# Side-chain edits in a nanobody against a bacterial DUF86 protein

The target was a bacterial protein containing a DUF86 domain, and the sequence used may represent only one domain of it.

Target sequence: MRSEITDLALRDILHHIDLATEFVANTDLVVFKNDLRTLYAVTRCLEIISEASRRVANDVKIRHPSIGWRQIAAAGNVYRHDYEDVAAQMVWDTVHRALPALRAAVSRELADKLQSPVPPHTHRGTPPPPVDG

The site was largely helical. One stretch carried Arg70, Gln71, Ala74 and Val78, another ran from Gln89 to Ala98, and the loop between them presented Asp82, Tyr83 and Val86. Arg54 lay on a separate helix. The binder was a nanobody (VHH), numbered here sequentially along its chain rather than by an antibody scheme.

Starting binder sequence: QVQLQESGGGLVQPGGSLRLSCAASGRTDGPLAMSWFRQAPGKEREFVAVALVIFDLTFYADSVQGRFTVSRDDAKNTVYLQMNSLKPEDTAVYYCAIDLSVSADDVFKYWGQGTQVTVSS

Structure prediction before any mutation:
Amino acid sequence: MRSEITDLALRDILHHIDLATEFVANTDLVVFKNDLRTLYAVTRCLEIISEASRRVANDVKIRHPSIGWRQIAAAGNVYRHDYEDVAAQMVWDTVHRALPALRAAVSRELADKLQSPVPPHTHRGTPPPPVDG
Amino acid sequence: QVQLQESGGGLVQPGGSLRLSCAASGRTDGPLAMSWFRQAPGKEREFVAVALVIFDLTFYADSVQGRFTVSRDDAKNTVYLQMNSLKPEDTAVYYCAIDLSVSADDVFKYWGQGTQVTVSS
Repeated sequence: MRSEITDLALRDILHHIDLATEFVANTDLVVFKNDLRTLYAVTRCLEIISEASRRVANDVKIRHPSIGWRQIAAAGNVYRHDYEDVAAQMVWDTVHRALPALRAAVSRELADKLQSPVPPHTHRGTPPPPVDG
Repeated sequence: QVQLQESGGGLVQPGGSLRLSCAASGRTDGPLAMSWFRQAPGKEREFVAVALVIFDLTFYADSVQGRFTVSRDDAKNTVYLQMNSLKPEDTAVYYCAIDLSVSADDVFKYWGQGTQVTVSS
């Protein structure tokens, strides 16, 4: 049974992946590099994803070994100061090349939550319905 | 603790090529990025290239894009910088660096001692 903290973290990750993807929809890298407002918004989404990944329980992370959970949790530190000249490219490629696999893992875990048994000390009668998306 | 040792620097004519190597030794668990920076006399250290470990992605400063290639050999804990079409403005001390994740909250950057690259007639 996953904790409530992990469930909230997974939902935060999913939500901000979808926001980051939406923010760069219908644009290209050249336009993105010159759109500071959008760059900051997407970067903030990545920071929130990074922070939320730290709250995901280890048993979830073990089920998805192809995801670089440690690197995702530390991603904000890599973007700081030393790589600012290429930050837009790093943010762009993270959204397009890294987030889809994370999204798939998070979505699978959230679907499994709806199938989980009721906790022993909190009786709710029937299991909750499947997550609508 | 981590030690980085650069090699491959030297004197080359404009248009020439050099390949820098940087071998990491010691406790190298949890690498996030391996990178190259350079510092010309009287200038601040500047970014050249980075290889991100998790996504196998590489990024370059605009001034070297298309001329330099960064690559990694994970078995040897080594990062390379292939420098082609060298120009006098590439003259600098080149440093390698590694970003290591010690914990989810702690990332440390370790630096090599530098290797001189001189591009002149």

All structures and effects on binding came from computational prediction, and none was measured. Each candidate was made from, and compared with, the best design so far, called the parent.

## 1. L32N and S101N

The first candidate combined L32N in CDR1 with S101N in CDR3. Leu32 had packed against the target's Gln71, Ala74 and Val78, and Ser101 had formed a backbone hydrogen bond with its Arg70.

Predicted affinity was essentially unchanged, and the parent was kept. Both asparagines only grazed the target, while binder Asp105 gained a backbone hydrogen bond to target Asn77. Either the weakened contacts mattered little or the new bond offset them.

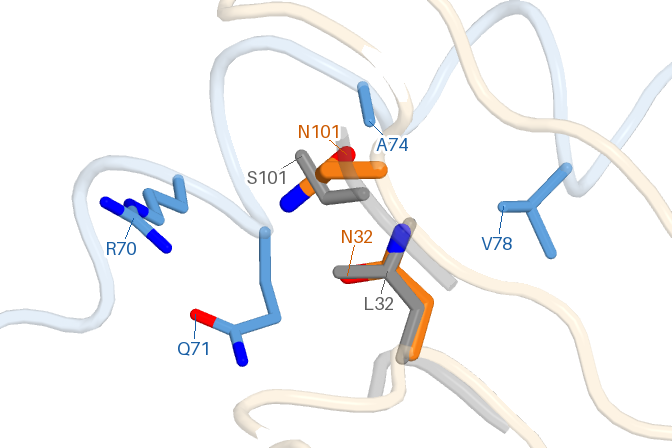
L32N and S101N near target Arg70, Gln71, Ala74 and Val78, with old side chains in gray, new ones in orange and target residues in blue. These views use one predicted model apiece and draw its polar contacts as dashes; the text goes by what most predictions agree on, which may be fewer bonds.

## 2. L57M and V107I

L57M changed a CDR2 leucine that lay against target Arg97, and V107I changed a CDR3 valine that lay against target Asn77.

Predicted affinity increased, and this candidate became the parent. Met57 reached both Asp93 and Arg97 on the target, and Ile107 packed against its Ala74. A flexible methionine can lie along charged side chains, and isoleucine offers more nonpolar surface than valine. Either could have helped, as the edits were not tested separately.

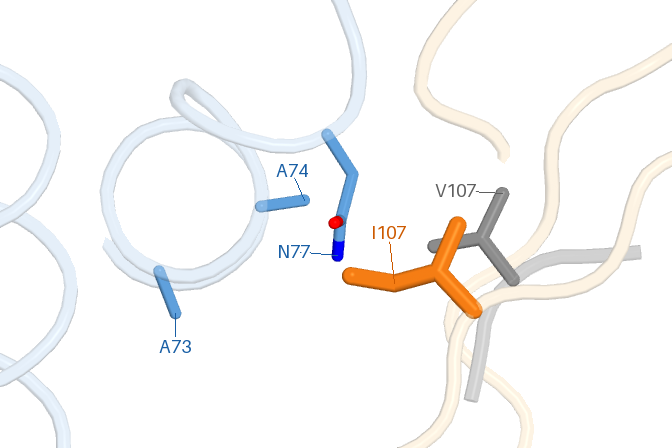
V107I beside target Ala73, Ala74 and Asn77.

## 3. L32I and K109S

L32I was paired with K109S. In the parent, Leu32 contacted target Gln71 and Ala74. Lys109, in CDR3, packed against target Asp82, formed a salt bridge with it and hydrogen-bonded to target Tyr83.

The pair decreased predicted affinity and was discarded. Ile32 shifted to target Val78, and Ser109 barely reached target His81. Binder Ser35 also lost its hold on Tyr83, and binder Ser101 its packing on Arg70. Serine is too short and lacks the charge to replace lysine here, so disruption around the target loop was a plausible cause.

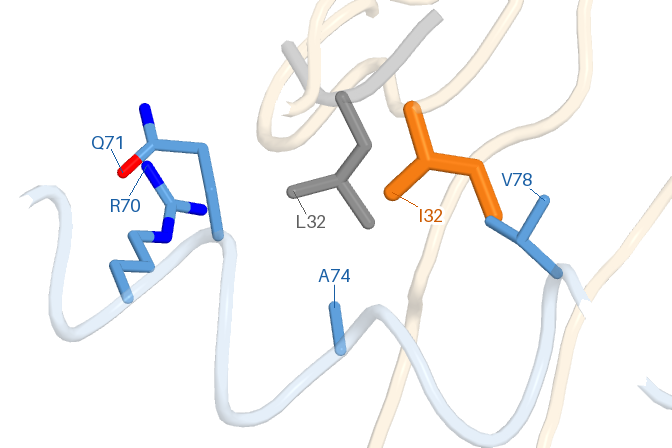
L32I with target Arg70, Gln71, Ala74 and Val78.

## 4. D29S and F55G

D29S altered a CDR1 residue with no steady target contact. F55G removed a CDR2 ring that rested on target Ala98, at a position whose backbone hydrogen-bonded to target Arg97.

Predicted affinity stayed about level, so neither edit was retained. Ser29 brushed target Arg70, Gly55 made no lasting contact, and binder Val53 gained packing on target Gln71. The ring appeared dispensable in this setting, although the new contacts may have masked a cost.

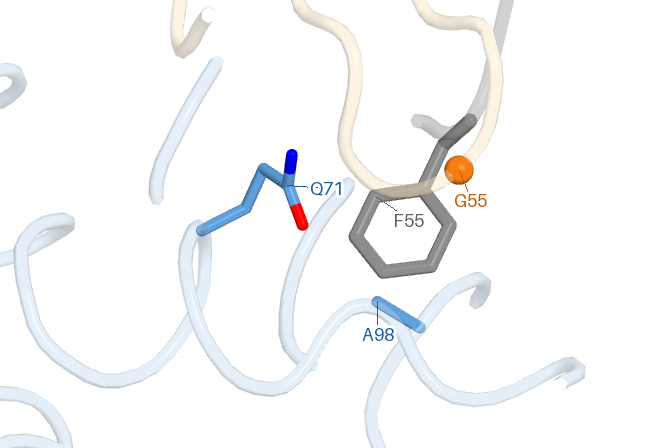
F55G near target Gln71 and Ala98.

## 5. G30D

G30D placed an acidic side chain in CDR1, where glycine had only skimmed target Arg70.

There was no appreciable change in predicted affinity, and the parent stood. Asp30 packed against Arg70 and formed a salt bridge with it. Binder Leu52 gained contact with target Met90, while binder Ser101 lost its packing on Arg70. Exposed salt bridges often repay little more than the cost of shedding water, which may have applied here.

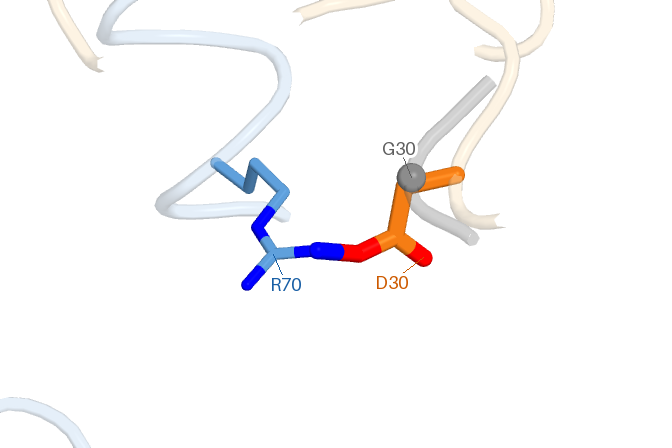
G30D beside target Arg70.

## 6. V53L

V53L lengthened a CDR2 side chain that made only glancing contact with target Gln71.

Predicted affinity again held steady, and the edit was dropped. Leu53 found no stable partner. Elsewhere, binder Leu52 gained packing on target Met90 and binder Ser101 lost it on Arg70. The extra carbon probably buried nothing useful.

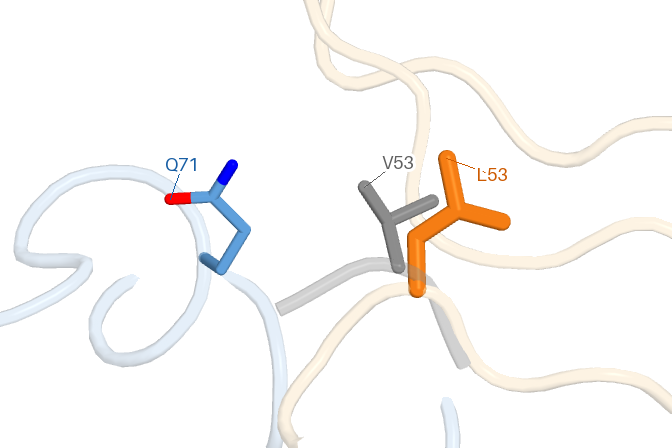
V53L near target Gln71.

## 7. L32Y

L32Y put an aromatic ring in place of the leucine that contacted target Gln71 and Ala74.

The candidate matched the parent in predicted affinity and did not replace it. Tyr32 kept both contacts and added target Val78, while binder Ala104 came to rest against target Arg54. The position evidently had room for a ring, but the wider contact brought no clear benefit.

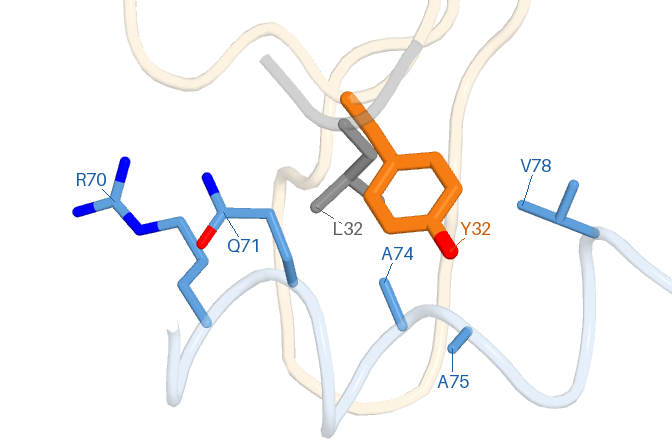
L32Y with target Arg70, Gln71, Ala74, Ala75 and Val78.

## 8. L32F

L32F replaced the same leucine, which lay on target Gln71 and Ala74, with a ring lacking the hydroxyl.

Predicted affinity was little altered, and leucine stayed. Phe32 packed against target Gln71, Ala75 and Val78. Together with the tyrosine result, this suggested an accommodating surface rather than a pocket that rewarded bulk.

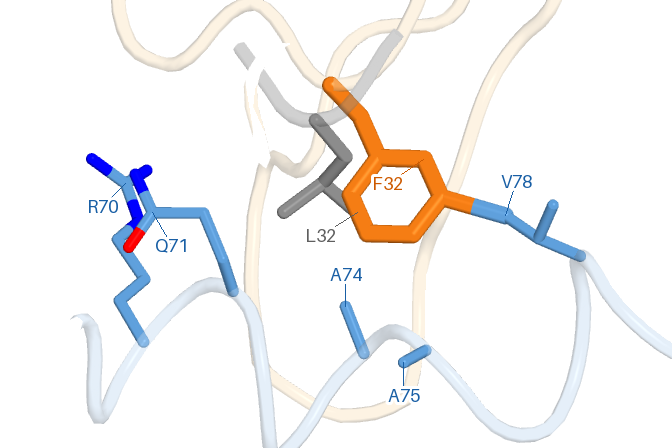
L32F with target Arg70, Gln71, Ala74, Ala75 and Val78.

## 9. L32R and V50M

L32R introduced a positive charge at the contact with target Gln71 and Ala74. V50M lengthened a CDR2 valine that packed against target Tyr83.

Predicted affinity decreased sharply, and both edits were rejected. Arg32 hydrogen-bonded to the target's Ala74 and Ala75 backbone and to Asn77, and packed against Val78. Met50 touched target Tyr83 and Met90. These contacts did not explain the loss. Partial burial of the charge or crowding near Tyr83 were both possible, but could not be told apart.

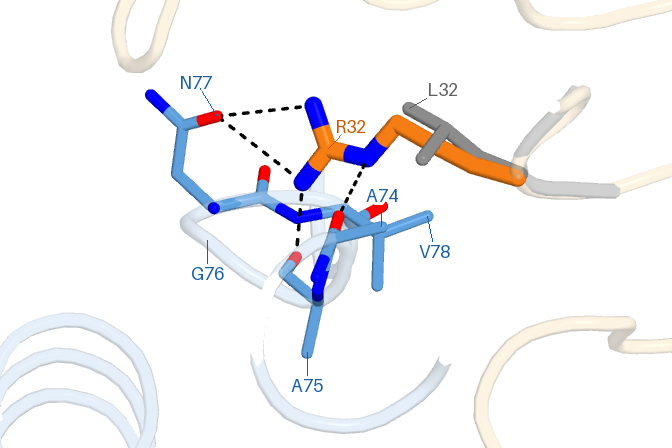
L32R with target Ala74, Ala75, Gly76, Asn77 and Val78, the old binder laid onto the new pose.

## 10. V50E

V50E put a carboxylate in place of the valine packed against target Tyr83.

The result was a large decrease in predicted affinity, and the parent was kept. The complex could not be modelled with confidence, so no new contacts could be assigned. Burying a charge in a nonpolar contact is costly, and this single edit suggested that position 50 could not tolerate it.

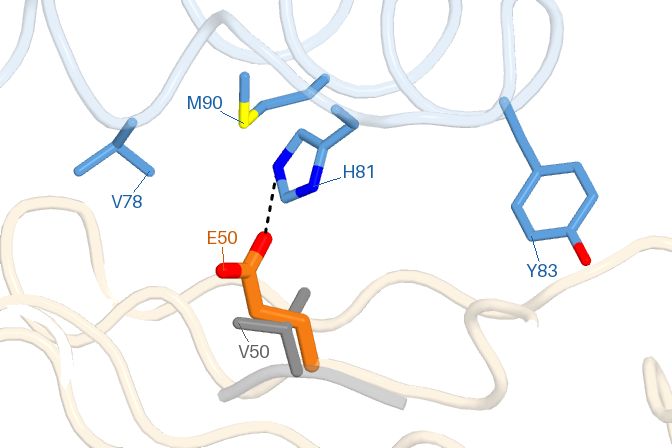
V50E with target Val78, His81, Tyr83 and Met90.

## 11. M57E and S101P

M57E changed the methionine lying across target Asp93 and Arg97, and S101P changed the serine resting on target Arg70.

Predicted affinity decreased, and neither edit was carried forward. Glu57 formed a salt bridge with Arg97 but sat close to the like-charged Asp93, and Pro101 hardly touched Arg70. New contacts from binder Leu52, Asp105 and Ile107 did not make up the difference. Repulsion from Asp93 may have cancelled the salt bridge, or proline may have constrained CDR3 unfavorably.

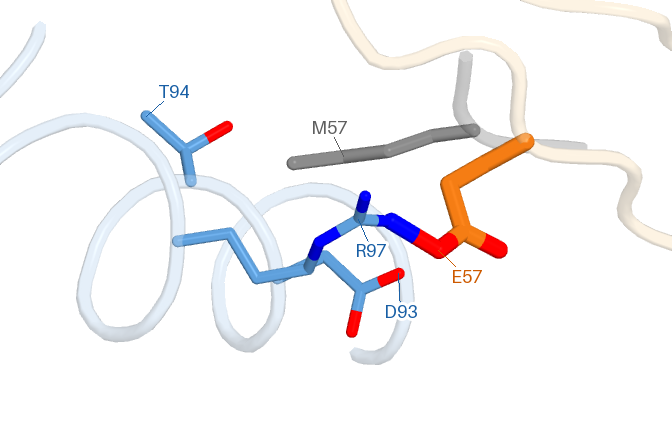
M57E beside target Asp93, Thr94 and Arg97.

## 12. L32I and D105G

L32I was now combined with D105G. Leu32 contacted target Gln71 and Ala74, and Asp105, in CDR3, formed a salt bridge with target Arg54.

This combination increased predicted affinity and became the parent. Ile32 kept the leucine's partners, while Gly105 gave up the salt bridge and made a backbone hydrogen bond to target Asn77. Glycine's flexibility may have let CDR3 settle against the helix, although neither edit was isolated. The result also made K109S the likelier source of the loss in candidate 3, which shared L32I.

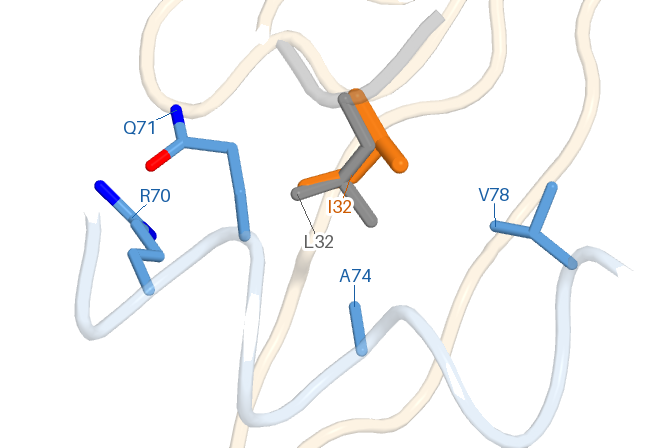
L32I with target Arg70, Gln71, Ala74 and Val78.

## 13. D99H and G105S

Both D99H and G105S lay in CDR3. Asp99 had hydrogen-bonded to target Tyr83 while sitting near the like-charged target Asp82, and Gly105 had bonded to target Asn77 through its backbone.

A decrease in predicted affinity followed, leaving the parent in place. His99 packed against and hydrogen-bonded to both Asp82 and Tyr83, but binder Lys109 lost its bond to Tyr83 and binder Val50 its contact with target Met90. Ser105 made no steady contact, and binder Ala33 gained one with Tyr83. The larger histidine may have disturbed the arrangement around Tyr83, or serine may have restricted the loop.

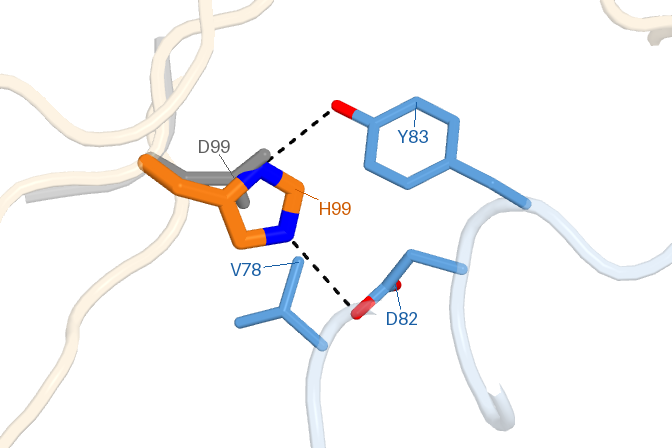
D99H with target Val78, Asp82 and Tyr83.

## 14. F55V and I107E

F55V shrank the residue that packed on target Ala98 and made a backbone bond to Arg97. I107E charged a position that by now covered target Ala74, Asn77 and Val78.

Predicted affinity decreased, and the candidate was set aside. Val55 only brushed target Thr94 and Ala98, Glu107 kept Asn77 alone, and binder Val50 lost contact with target Met90. Because glycine had been tolerated at position 55 in an earlier parent, the loss of nonpolar cover over Ala74 and Val78 was the more likely cause.

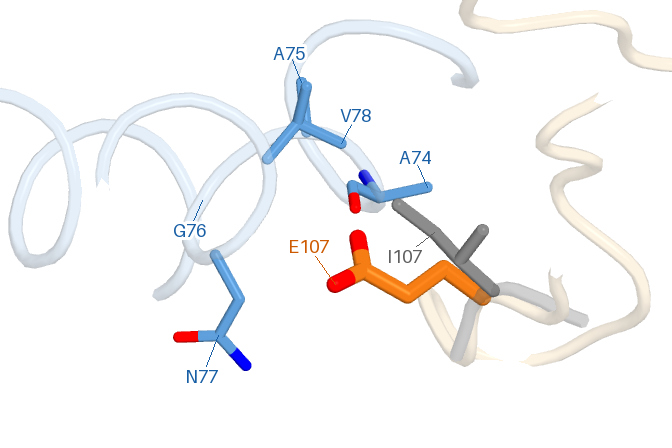
I107E with target Ala74, Ala75, Gly76, Asn77 and Val78.

## 15. I54P and K109V

I54P changed a CDR2 isoleucine packed against target Gln71. K109V removed the lysine that paired with target Asp82 and hydrogen-bonded to Tyr83.

Predicted affinity decreased steeply, and the parent was retained. Pro54 still touched Gln71, but Val109 had no stable contact. As in candidate 3, loss of the lysine accompanied a decrease, though proline may also have strained CDR2.

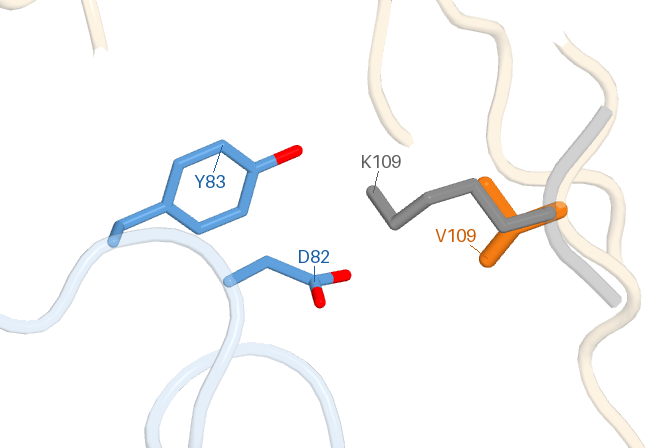
K109V near target Asp82 and Tyr83.

## 16. I54L

I54L moved the branch point of the side chain that packed against target Gln71, without changing its size.

Predicted affinity increased, and the edit was adopted. Leu54 touched both Gln71 and Ala98 on the target. Binder Leu52 and Val53 gained packing on target Tyr79 and Gln71, respectively, while binder Gly105 lost its bond to Asn77. Leucine's shape probably fitted better between the two helical stretches and let its neighbors move closer.

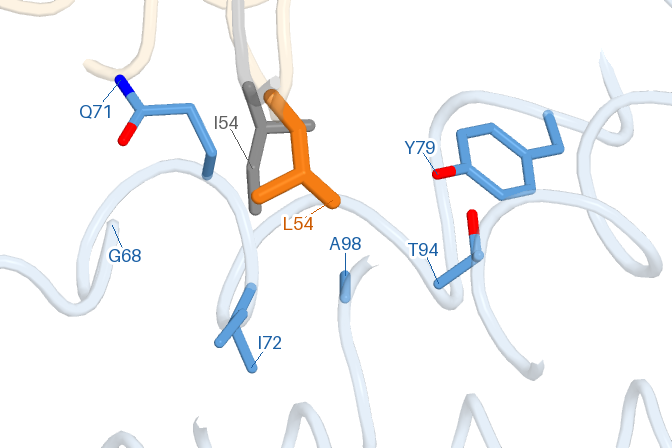
I54L with target Gly68, Gln71, Ile72, Tyr79, Thr94 and Ala98.

## The best design and what the predictions favored

Candidate 16 was the best overall, carrying L32I, I54L, L57M, D105G and V107I. Its interface was modelled with confidence, and its predicted affinity showed a large increase over the starting design.

Final binder sequence: QVQLQESGGGLVQPGGSLRLSCAASGRTDGPIAMSWFRQAPGKEREFVAVALVLFDMTFYADSVQGRFTVSRDDAKNTVYLQMNSLKPEDTAVYYCAIDLSVSAGDIFKYWGQGTQVTVSS

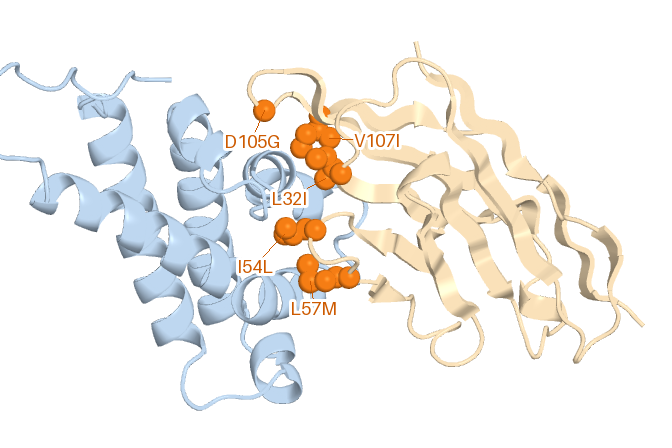
The whole final complex, with the target in pale blue, the binder in pale orange and side chains that differ from the start as orange spheres.

The modelled interface centered on target Tyr83. Binder Phe37, Phe47 and Val50 packed against it, and binder Ser35, Asp99 and Lys109 hydrogen-bonded to it. The predictions favored keeping this arrangement, with a small nonpolar residue at binder position 50 and a long, positive one at 109 beside target Asp82.

On the helices, they favored nonpolar side chains of suitable shape: leucine at binder position 54 between target Gln71 and Ala98, isoleucine at 107 over Ala74 and Val78, and methionine at 57 across Asp93 and Arg97. Binder Phe59, never edited, covered target Val86, Gln89, Met90 and Asp93. Position 32 accepted several uncharged residues, and the best design had glycine at 105. Of the retained edits, only I54L was tested alone.

The clearest thing to avoid was a negative charge at binder position 50. Evidence from paired edits also argued against glutamate at 57 or 107, the combination of Arg32 with Met50, prolines at 54 or 101, and loss of Lys109. Extra bulk at 32 or 53 and an added salt bridge to target Arg70 brought no predicted gain.